Substitutions in an antibody Fv against a flavin reductase-like protein

The target is a bacterial flavin reductase-like domain-containing protein, or possibly one domain of it: MVEYDDFRSGMRRLAAGVSIISTMGNDGPLGITATAVTSLSPDPPSVLCCVNKNLRVGNAIQDNRRFCLNMLRQEHHELARRFAGMDGHRGPDKFSEGGWVDLPSGTPALSDSLVSFDCELDRVIEAGTHYVLIGRITEIRLGELGNPLVYCDGTFSSLLPL

The starting Fv, with VH and VL each numbered sequentially: VH: QVQLVQSGAEVKKPGSSVKVSCKASGYTFTDYLINWVRQAPGQGLEWMGEIHPQDGKAYYNEKFKAKATITADKSTSTAYMELSSLRSEDTAVYYCARSPTLQMNYFDYWGQGTTVTVSS VL: DIQMTQSPSSLSASVGDRVTITCRASQDIYNELNWYQQKPGKAPKLLIYYADKLQSGVPSRFSGSGSGTDFTFTISSLQPEDIATYFCQQGEYSPLTFGGGTKVEIK

Backbone model:
């Protein structure tokens, strides 16, 4: 059996792009910083993300069947900290910074993201501590080119092309 | 084994300062927040603030923003809280406590507490 | 700030009794409610997180329930080692806030 600390040490080696998963809850917008995200399929166009089962955002997505995946720029590192619970802001107060707009679907999206994928929830899989959320992309909001925000070894970073 | 070990009790005069330490072991120090919580004699618990040791950024309960300075040293896996301009009402037990990141706002491991006594 | 009102402030019960403590938030905190045990002279210890999740190593006689503004902590069969003060804590809004505590004694 793998010990929890060994698992965490191993996962720190995984370099990942940083996104904010956003949705509209009954009492206002909800969101969470996430690195467990990936393209799933081009047909149908879909993405996959993982959210801790204890967080409200996952339950809200299941209730309203929608979320937006907002891929972040390097300049968004403070916003990423906020939506990760690292800056003392909690709940709806997290949305007091950043350029948040409501998409036609009613889902909040980050106006200056690298790209935002507006999704309809297709499938939910419970897996250990997390939900695996599969979203069918219904609209893409492509932003300007720029350097993505990356998370590796406990640190927010940016890319340098080879 | 996760441990948070705090510095020993302090007796201070009004107007002075004190710096309490919290040494972490048994986990990756930079993966978790360190929080400070005070408990005045016979009173409940008050959250004072938090720090993310990886970047050294601290966030405070507004009530304590002028009183406390929270720092961390990654190389020694130690968090610190300095209390300035001590007054008798600052007499309390001060705890450090660990919390996960990513909106998990519970304190899963606590230090043993440091008693700070301010008396004239 | 979110006010957390715990009741009762103290109680006495016999070994084997079911003990119930309540915690009320001044506004909706959803499931962001945690419970701690503090024995005399010791640091608090996490028992329950997210209203109803039992922390690893905590005996199953401890449980929590509730959502929104009203939360309940239960000890199904009180044991002598359960003499302590119990605190609730909300995690939804900054600053994080605690209830005033409930002192549990054996009569």
């Amino acid at each position: 059996m793998v010990e929890y600390d060994d698992f965490r040490s191993g996962m720190r080696r995984l370099a990942a792009g940083v996104s904010i998963i956003s949705t509209m809850g009954n009492d206002g917008p909800l969101g969470i910083t996430a690195t467990a995200v990936t393209s799933l399929s081009p047909d149908p166009p879909s993405v996959l993300c993982c959210v801790n089962k204890n967080l409200r955002v996952g339950n809200a997505i299941q209730d309203n069947r929608r979320f937006c995946l907002n891929m972040l720029r390097q300049e968004h590192h403070e916003l990423a900290r906020r939506f990760a619970g690292m800056d003392g802001h909690r709940g709806p107060d997290k949305f007091s910074e950043g350029g948040w707009v409501d998409l036609p679907s009613g889902t909040p999206a980050l106006s200056d993201s690298l790209v935002s994928f507006d999704c309809e929830l297709d499938r939910v899989i419970e897996a250990g501590t997390h939900y695996v959320l599969i979203g069918r992309i219904t609209e893409i909001r492509l932003g300007e080119l720029g350097n993505p925000l990356v998370y590796c070894d406990g640190t927010f970073s940016s890319l340098l092309p080879l | 084994q996760v441990q948070l070990v705090q510095s020993g009790a302090e007796v201070k005069k009004p107007g002075s300062s004190v710096k309490v330490s919290c040494k972490a072991s048994g986990y990756t120090f930079t993966d978790y927040l360190i929080n400070w919580v005070r408990q005045a004699p016979g009173q409940g618990l008050e959250w004072m603030g938090e720090i993310h040791p990886q970047d050294g950024k601290a966030y405070y309960n507004e009530k304590f923003k002028a009183k406390a300075t929270i720092t961390a040293d990654k190389s020694t896996s130690t968090a610190y809280m300095e209390l300035s301009s001590l007054r008798s009402e600052d007499t309390a037990v001060y705890y450090c406590a660990r919390s996960p990141t990513l909106q998990m706002n519970y304190f899963d491991y606590w230090g043993q507490g440091t008693t700070v006594t301010v008396s004239s | 700030d979110i006010q957390m009102t715990q009741s009762p402030s103290s109680l006495s019960a016999s070994v084997g009794d079911r003990v119930t403590i309540t915690c009320r938030a001044s506004q909706d905190i959803y499931n962001e409610l945690n419970w701690y045990q503090q024995k005399p002279g010791k640091a608090p210890k996490l028992l329950i997180y997210y209203a109803d999740k039992l922390q690893s190593g905590v005996p199953s006689r401890f449980s929590g329930s509730g959502s929104g503004t009203d939360f309940t902590f239960t000890i199904s069969s009180l044991q002598p080692e359960d003499i302590a003060t119990y605190f609730c804590q909300q995690g939804e809004y900054s600053p994080l806030t605690f209830g005033g505590g409930t002192k549990v004694e054996i009569k």

Every structure and every effect on binding described here is a computer prediction, and none is a measurement.

Step 1. VL Lys53Arg in CDR-L2 and VL Ser94Met in CDR-L3 together give a predicted loss. The model cannot place the Fv on the target with confidence either before or after, so there are no reliable contacts to explain the result. One substitution keeps a positive charge and the other trades a small hydroxyl for a longer, nonpolar side chain, but their effects cannot be separated. The starting design remains the incumbent.

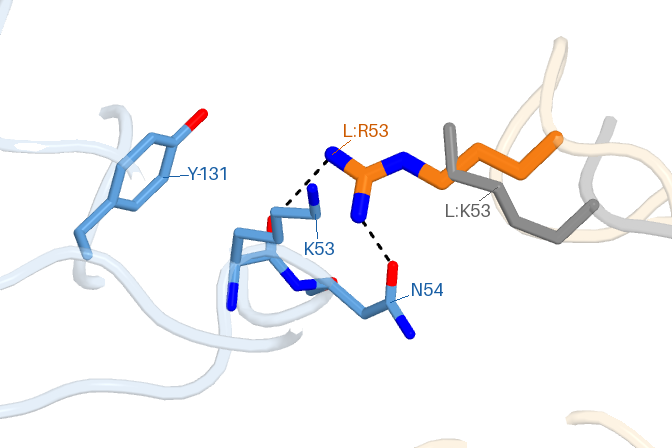
VL Lys53Arg with target Lys53, Asn54 and Tyr131; in the close-ups, the old side chain is gray, the new one orange and the target's residues blue. Here and below, any dashes link polar atoms that lie close in one sampled model; only those that persist from model to model count as bonds in the text.

Step 2. With VH Thr28Asn in CDR-H1 and VL Glu92Asp in CDR-L3, the modelled interface deteriorates. Both are mild changes, one staying polar and the other shortening an acid by a methylene. The docking is still uncertain, which leaves the cause unknown, and neither is kept.

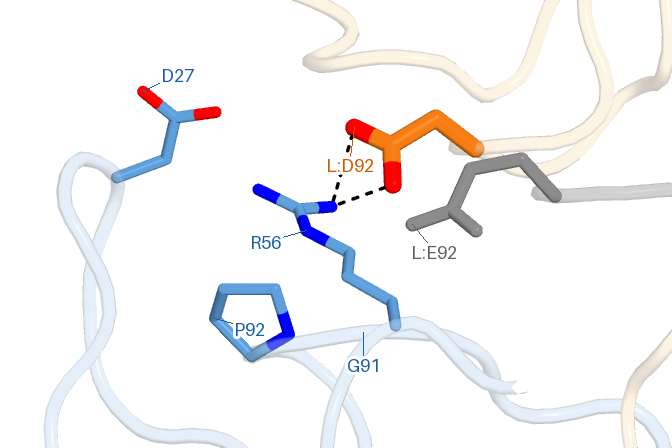
VL Glu92Asp with target Asp27, Arg56, Gly91 and Pro92.

Step 3. VH Lys57Arg in CDR-H2 increases predicted affinity. The Fv now settles into a defined position, in which VH Arg57 forms a salt bridge with target Glu78 and lies against target Arg81, despite their like charges. The charge at this position has not changed, so the likely advantage is arginine's reach and flat guanidinium group, which can pair with a carboxylate while resting against another arginine. This design becomes the incumbent.

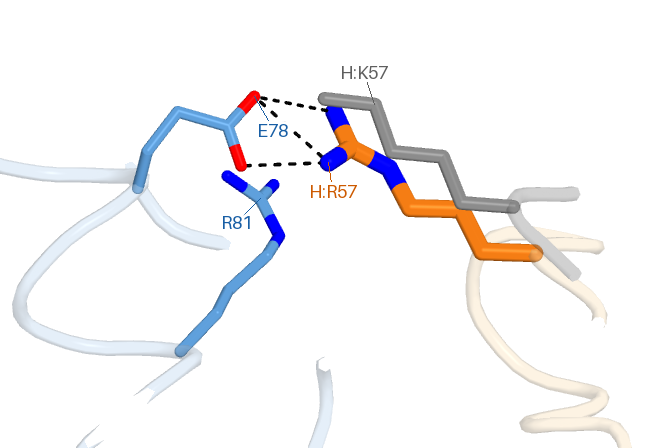
VH Lys57Arg with target Glu78 and Arg81.

Step 4. VH Gln103Trp in CDR-H3 leaves predicted affinity about the same. The glutamine hydrogen-bonds to the backbone of target Gly31 and Phe83 and to target Lys94, and it touches target Ile32 and Lys94. Tryptophan gives up those hydrogen bonds and rests against target Ile32 and Ala84. Nonpolar contact from the large ring may roughly repay the lost polar interactions. The incumbent keeps its glutamine.

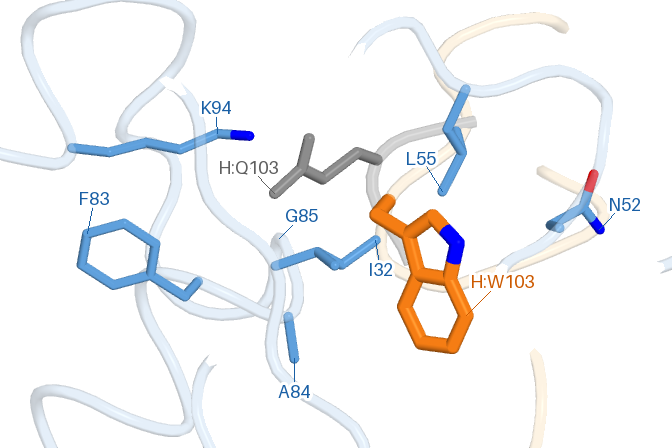
VH Gln103Trp with target residues including Ile32, Phe83, Ala84 and Lys94.

Step 5. Predicted affinity decreases with VH Tyr59Asn in CDR-H2. The tyrosine lies along the target loop of Met86, Asp87 and Gly88 and hydrogen-bonds to the Met86 backbone. With the smaller asparagine, the model loses confidence in the placement of the Fv. This suggests that the present incumbent relies on the ring's contact with that loop, and the tyrosine stays.

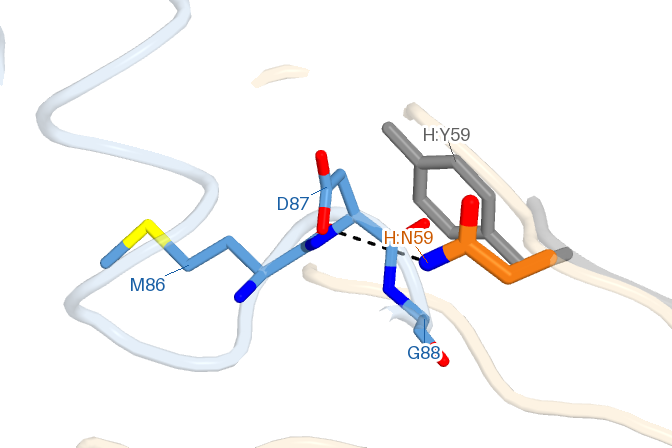
VH Tyr59Asn with target Met86, Asp87 and Gly88.

Step 6. Combining VH Asp31Ser in CDR-H1 with VH Arg57Asn produces a large predicted loss. In the incumbent, VH Asp31 makes salt bridges with target Arg8 and Arg12, while VH Arg57 pairs with target Glu78. Both replacements are neutral, and the variant has no dependable docking. Step 3 makes the loss of the arginine a reasonable suspect, but this pair cannot show how much each substitution costs. Both are discarded.

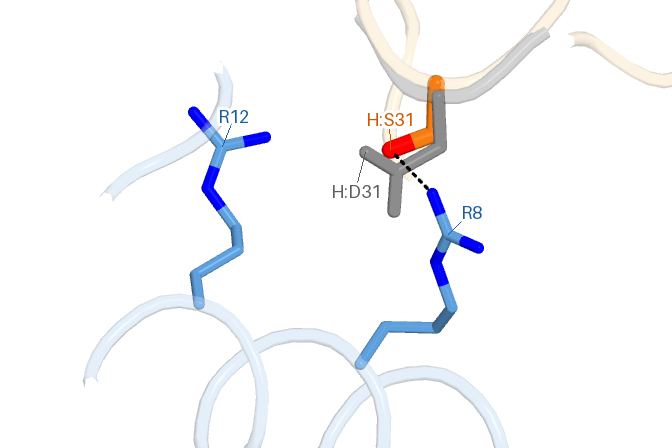
VH Asp31Ser with target Arg8 and Arg12.

Step 7. VH Tyr27Lys and VH Asp31Val, both in CDR-H1, make no appreciable difference to the modelled interface. VH Tyr27 only grazes target Asp5, and the lysine is similarly peripheral, brushing target Asp5, Asp6 and Ser9. VH Val31 still touches target Arg8 and Arg12 but cannot form salt bridges. The acid at VH 31 therefore looks dispensable, unless the new lysine compensates for it. That points further toward VH Arg57 as the main loss in step 6, although serine and valine need not behave alike. The incumbent is unchanged.

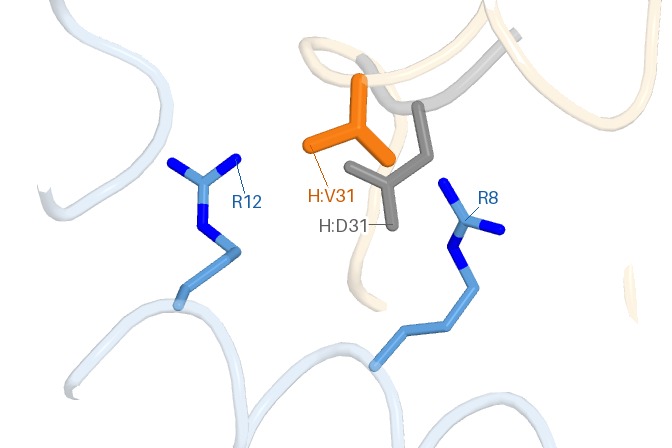
VH Asp31Val with target Arg8 and Arg12.

Step 8. The modelled interface improves with VH Ser99Arg in CDR-H3 and VL Asp28Leu in CDR-L1. The serine has no consistent contact with the target, whereas the arginine reaches the backbone of target Gly85 and hydrogen-bonds to it, at the price of approaching the like charge of target Arg90. VL Asp28 sits close to target Asp27, and leucine removes that acid-to-acid pairing while making only faint contact. The new hydrogen bond, the relief of repulsion or both could be responsible. Both substitutions enter the incumbent.

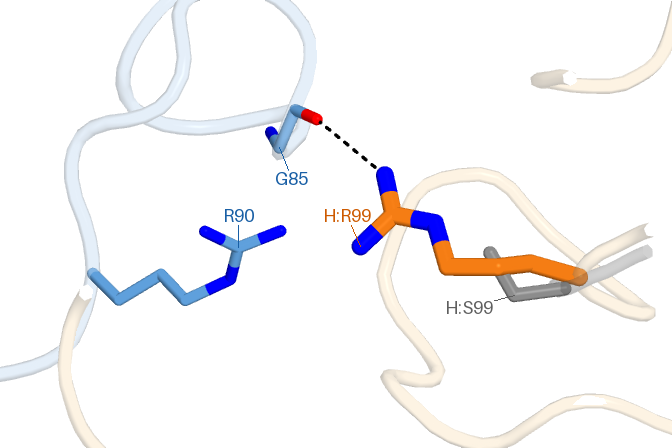
VH Ser99Arg with target Gly85 and Arg90.

Step 9. VH Glu50Trp in CDR-H2 sharply decreases predicted affinity. The glutamate forms a salt bridge with target Arg90, and with tryptophan in its place the model no longer finds a convincing arrangement of the complex. The missing charge and the added bulk are both possible causes. The glutamate is retained.

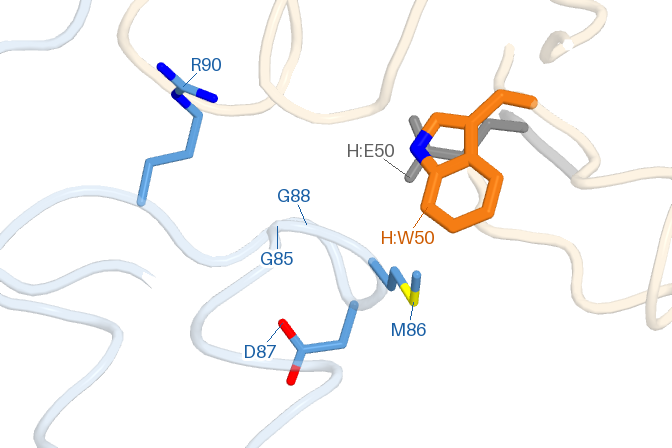
VH Glu50Trp with target Gly85, Met86, Asp87, Gly88 and Arg90.

Step 10. VH Glu50Gly gives a large predicted loss as well. The salt bridge to target Arg90 is again removed, and the docking again becomes uncertain. Glycine adds no bulk, so the simplest explanation covering both variants is the absence of the carboxylate. It may matter all the more because VH Arg99 puts another positive charge near target Arg90. The incumbent from step 8 stands.

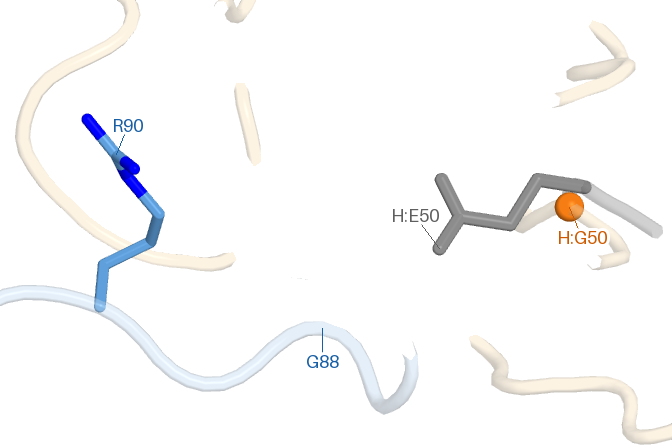
VH Glu50Gly with target Gly88 and Arg90.

Step 11. VH Leu102Phe in CDR-H3 brings a predicted gain. Leucine contacts target Met86, while phenylalanine covers both Gly85 and Met86. A flat ring plausibly suits this spot, because glycine leaves the backbone accessible and methionine packs well against aromatics. VH Met104 also comes into contact with target Asn54, so a small adjustment of the loop may contribute. The phenylalanine is carried forward.

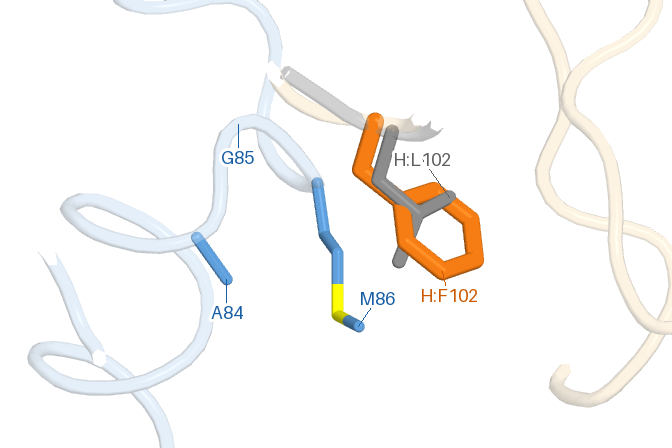
VH Leu102Phe with target Ala84, Gly85 and Met86.

Step 12. VH Tyr59Asn, now made on the current incumbent, leaves the modelled interface essentially unchanged. Here the tyrosine touches target Asp87 and Gly88. Asparagine keeps those contacts and hydrogen-bonds to the backbone of target Met86. The same substitution was a predicted loss in step 5, but since then VH Arg99 and VH Phe102 have added contacts to this target loop, which may make the tyrosine less necessary. A substitution's effect can depend on the rest of the design. With nothing gained, the incumbent keeps the tyrosine.

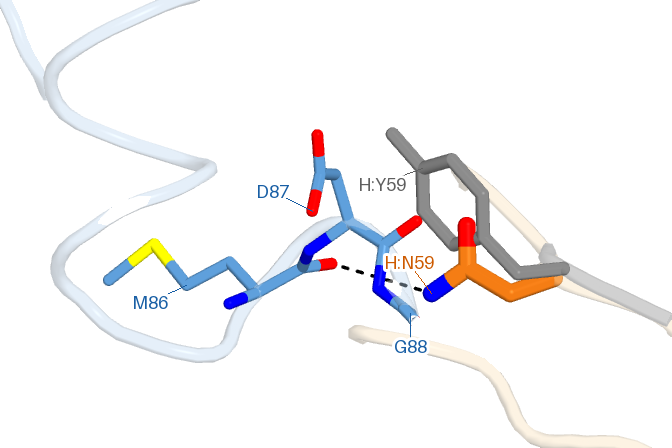
VH Tyr59Asn with target Met86, Asp87 and Gly88.

Step 13. VH Tyr32Val in CDR-H1 and VH Met104Glu in CDR-H3 together increase predicted affinity. The tyrosine only skims target Tyr4 and Arg8, and the valine makes no lasting contact. At VH 104, methionine's contact with target Asn54 gives way to hydrogen bonds from glutamate to target Asn52 and Asn54, whose amides are natural donors for a carboxylate. VH Gln103 also gains a hydrogen bond to the backbone of target Thr33, while VL Lys53 loses contact with target Asn54. The new polar network is an attractive explanation, but neither substitution is tested alone. The pair joins the incumbent.

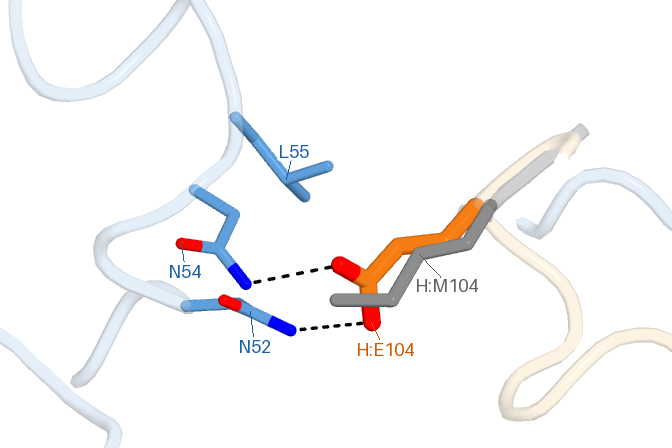
VH Met104Glu with target Asn52, Asn54 and Leu55.

Step 14. With VH Gln103Met, the modelled interface deteriorates. Methionine keeps the glutamine's contacts with target Ile32, Leu55 and Ala84 and touches target Thr33, but the hydrogen bond to the Thr33 backbone is gone. The neighbouring VH Glu104 also loses its hydrogen bond to target Asn52. Tryptophan was tolerated here in step 4, before this network existed, so the amide may have become more important, or methionine may simply compensate less well than the larger ring. The glutamine stays.

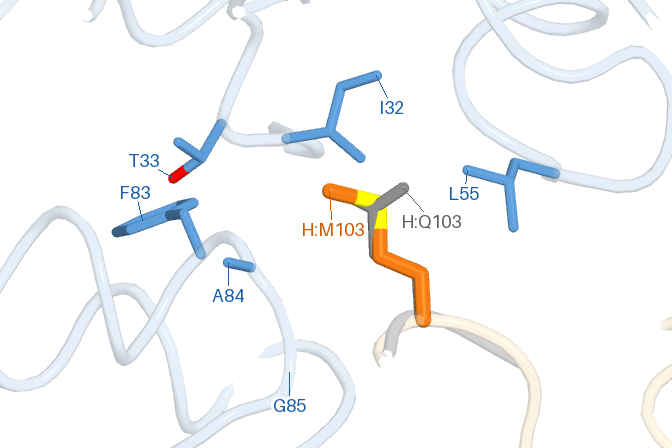
VH Gln103Met with target residues including Ile32, Thr33, Leu55 and Ala84.

The best design overall is the incumbent from step 13, which carries VH Tyr32Val, Lys57Arg, Ser99Arg, Leu102Phe and Met104Glu, plus VL Asp28Leu. It shows a large predicted gain over the start, and its interface is modelled with confidence.

Its sequence is: VH: QVQLVQSGAEVKKPGSSVKVSCKASGYTFTDVLINWVRQAPGQGLEWMGEIHPQDGRAYYNEKFKAKATITADKSTSTAYMELSSLRSEDTAVYYCARRPTFQENYFDYWGQGTTVTVSS VL: DIQMTQSPSSLSASVGDRVTITCRASQLIYNELNWYQQKPGKAPKLLIYYADKLQSGVPSRFSGSGSGTDFTFTISSLQPEDIATYFCQQGEYSPLTFGGGTKVEIK

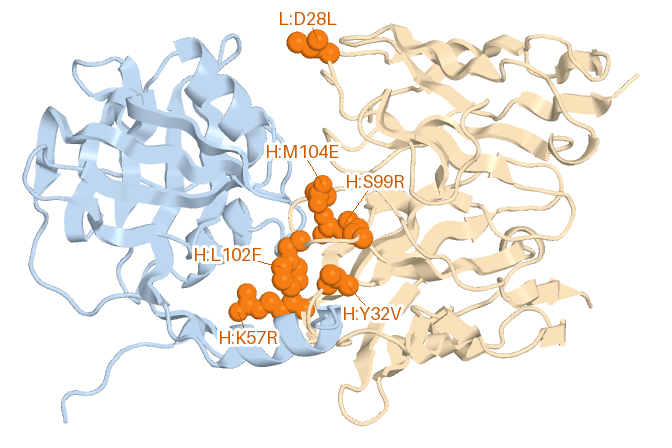
The whole final complex, with the target in pale blue, the Fv in pale orange and the side chains that differ from the start as orange spheres.

The predictions favor a binder that grips the target loop from Gly85 to Arg90 and matches the charges around it. The best-supported features are an acid at VH 50 for target Arg90, an arginine at VH 57 for target Glu78 and Arg81, and an aromatic ring at VH 102 against target Met86. In the latest background, glutamine is preferred to methionine at VH 103, where it hydrogen-bonds to the target Thr33 backbone. Arginine at VH 99 for the target Gly85 backbone, glutamate at VH 104 for target Asn52 and Asn54, and an uncharged VL 28 near target Asp27 are also favored, though each is tested only as part of a pair.

Other modelled contacts are not tested individually. VH Asp55 pairs with target Arg81, VH Gln54 hydrogen-bonds to target Arg12 and Thr155, and VL Tyr30 does so to target Asp27. VL Glu92 pairs with target Arg56, while VH Asn105, VL Ser94 and VL Leu96 surround target Arg90. There appears to be more freedom at VH 27 and 31, and at VH 59 once the target loop is held by other residues. Above all, the predictions argue against removing the acid that faces target Arg90, giving up the arginine that faces target Glu78, or trading the hydrogen bonds around target Thr33 and Asn52 for nonpolar contact alone.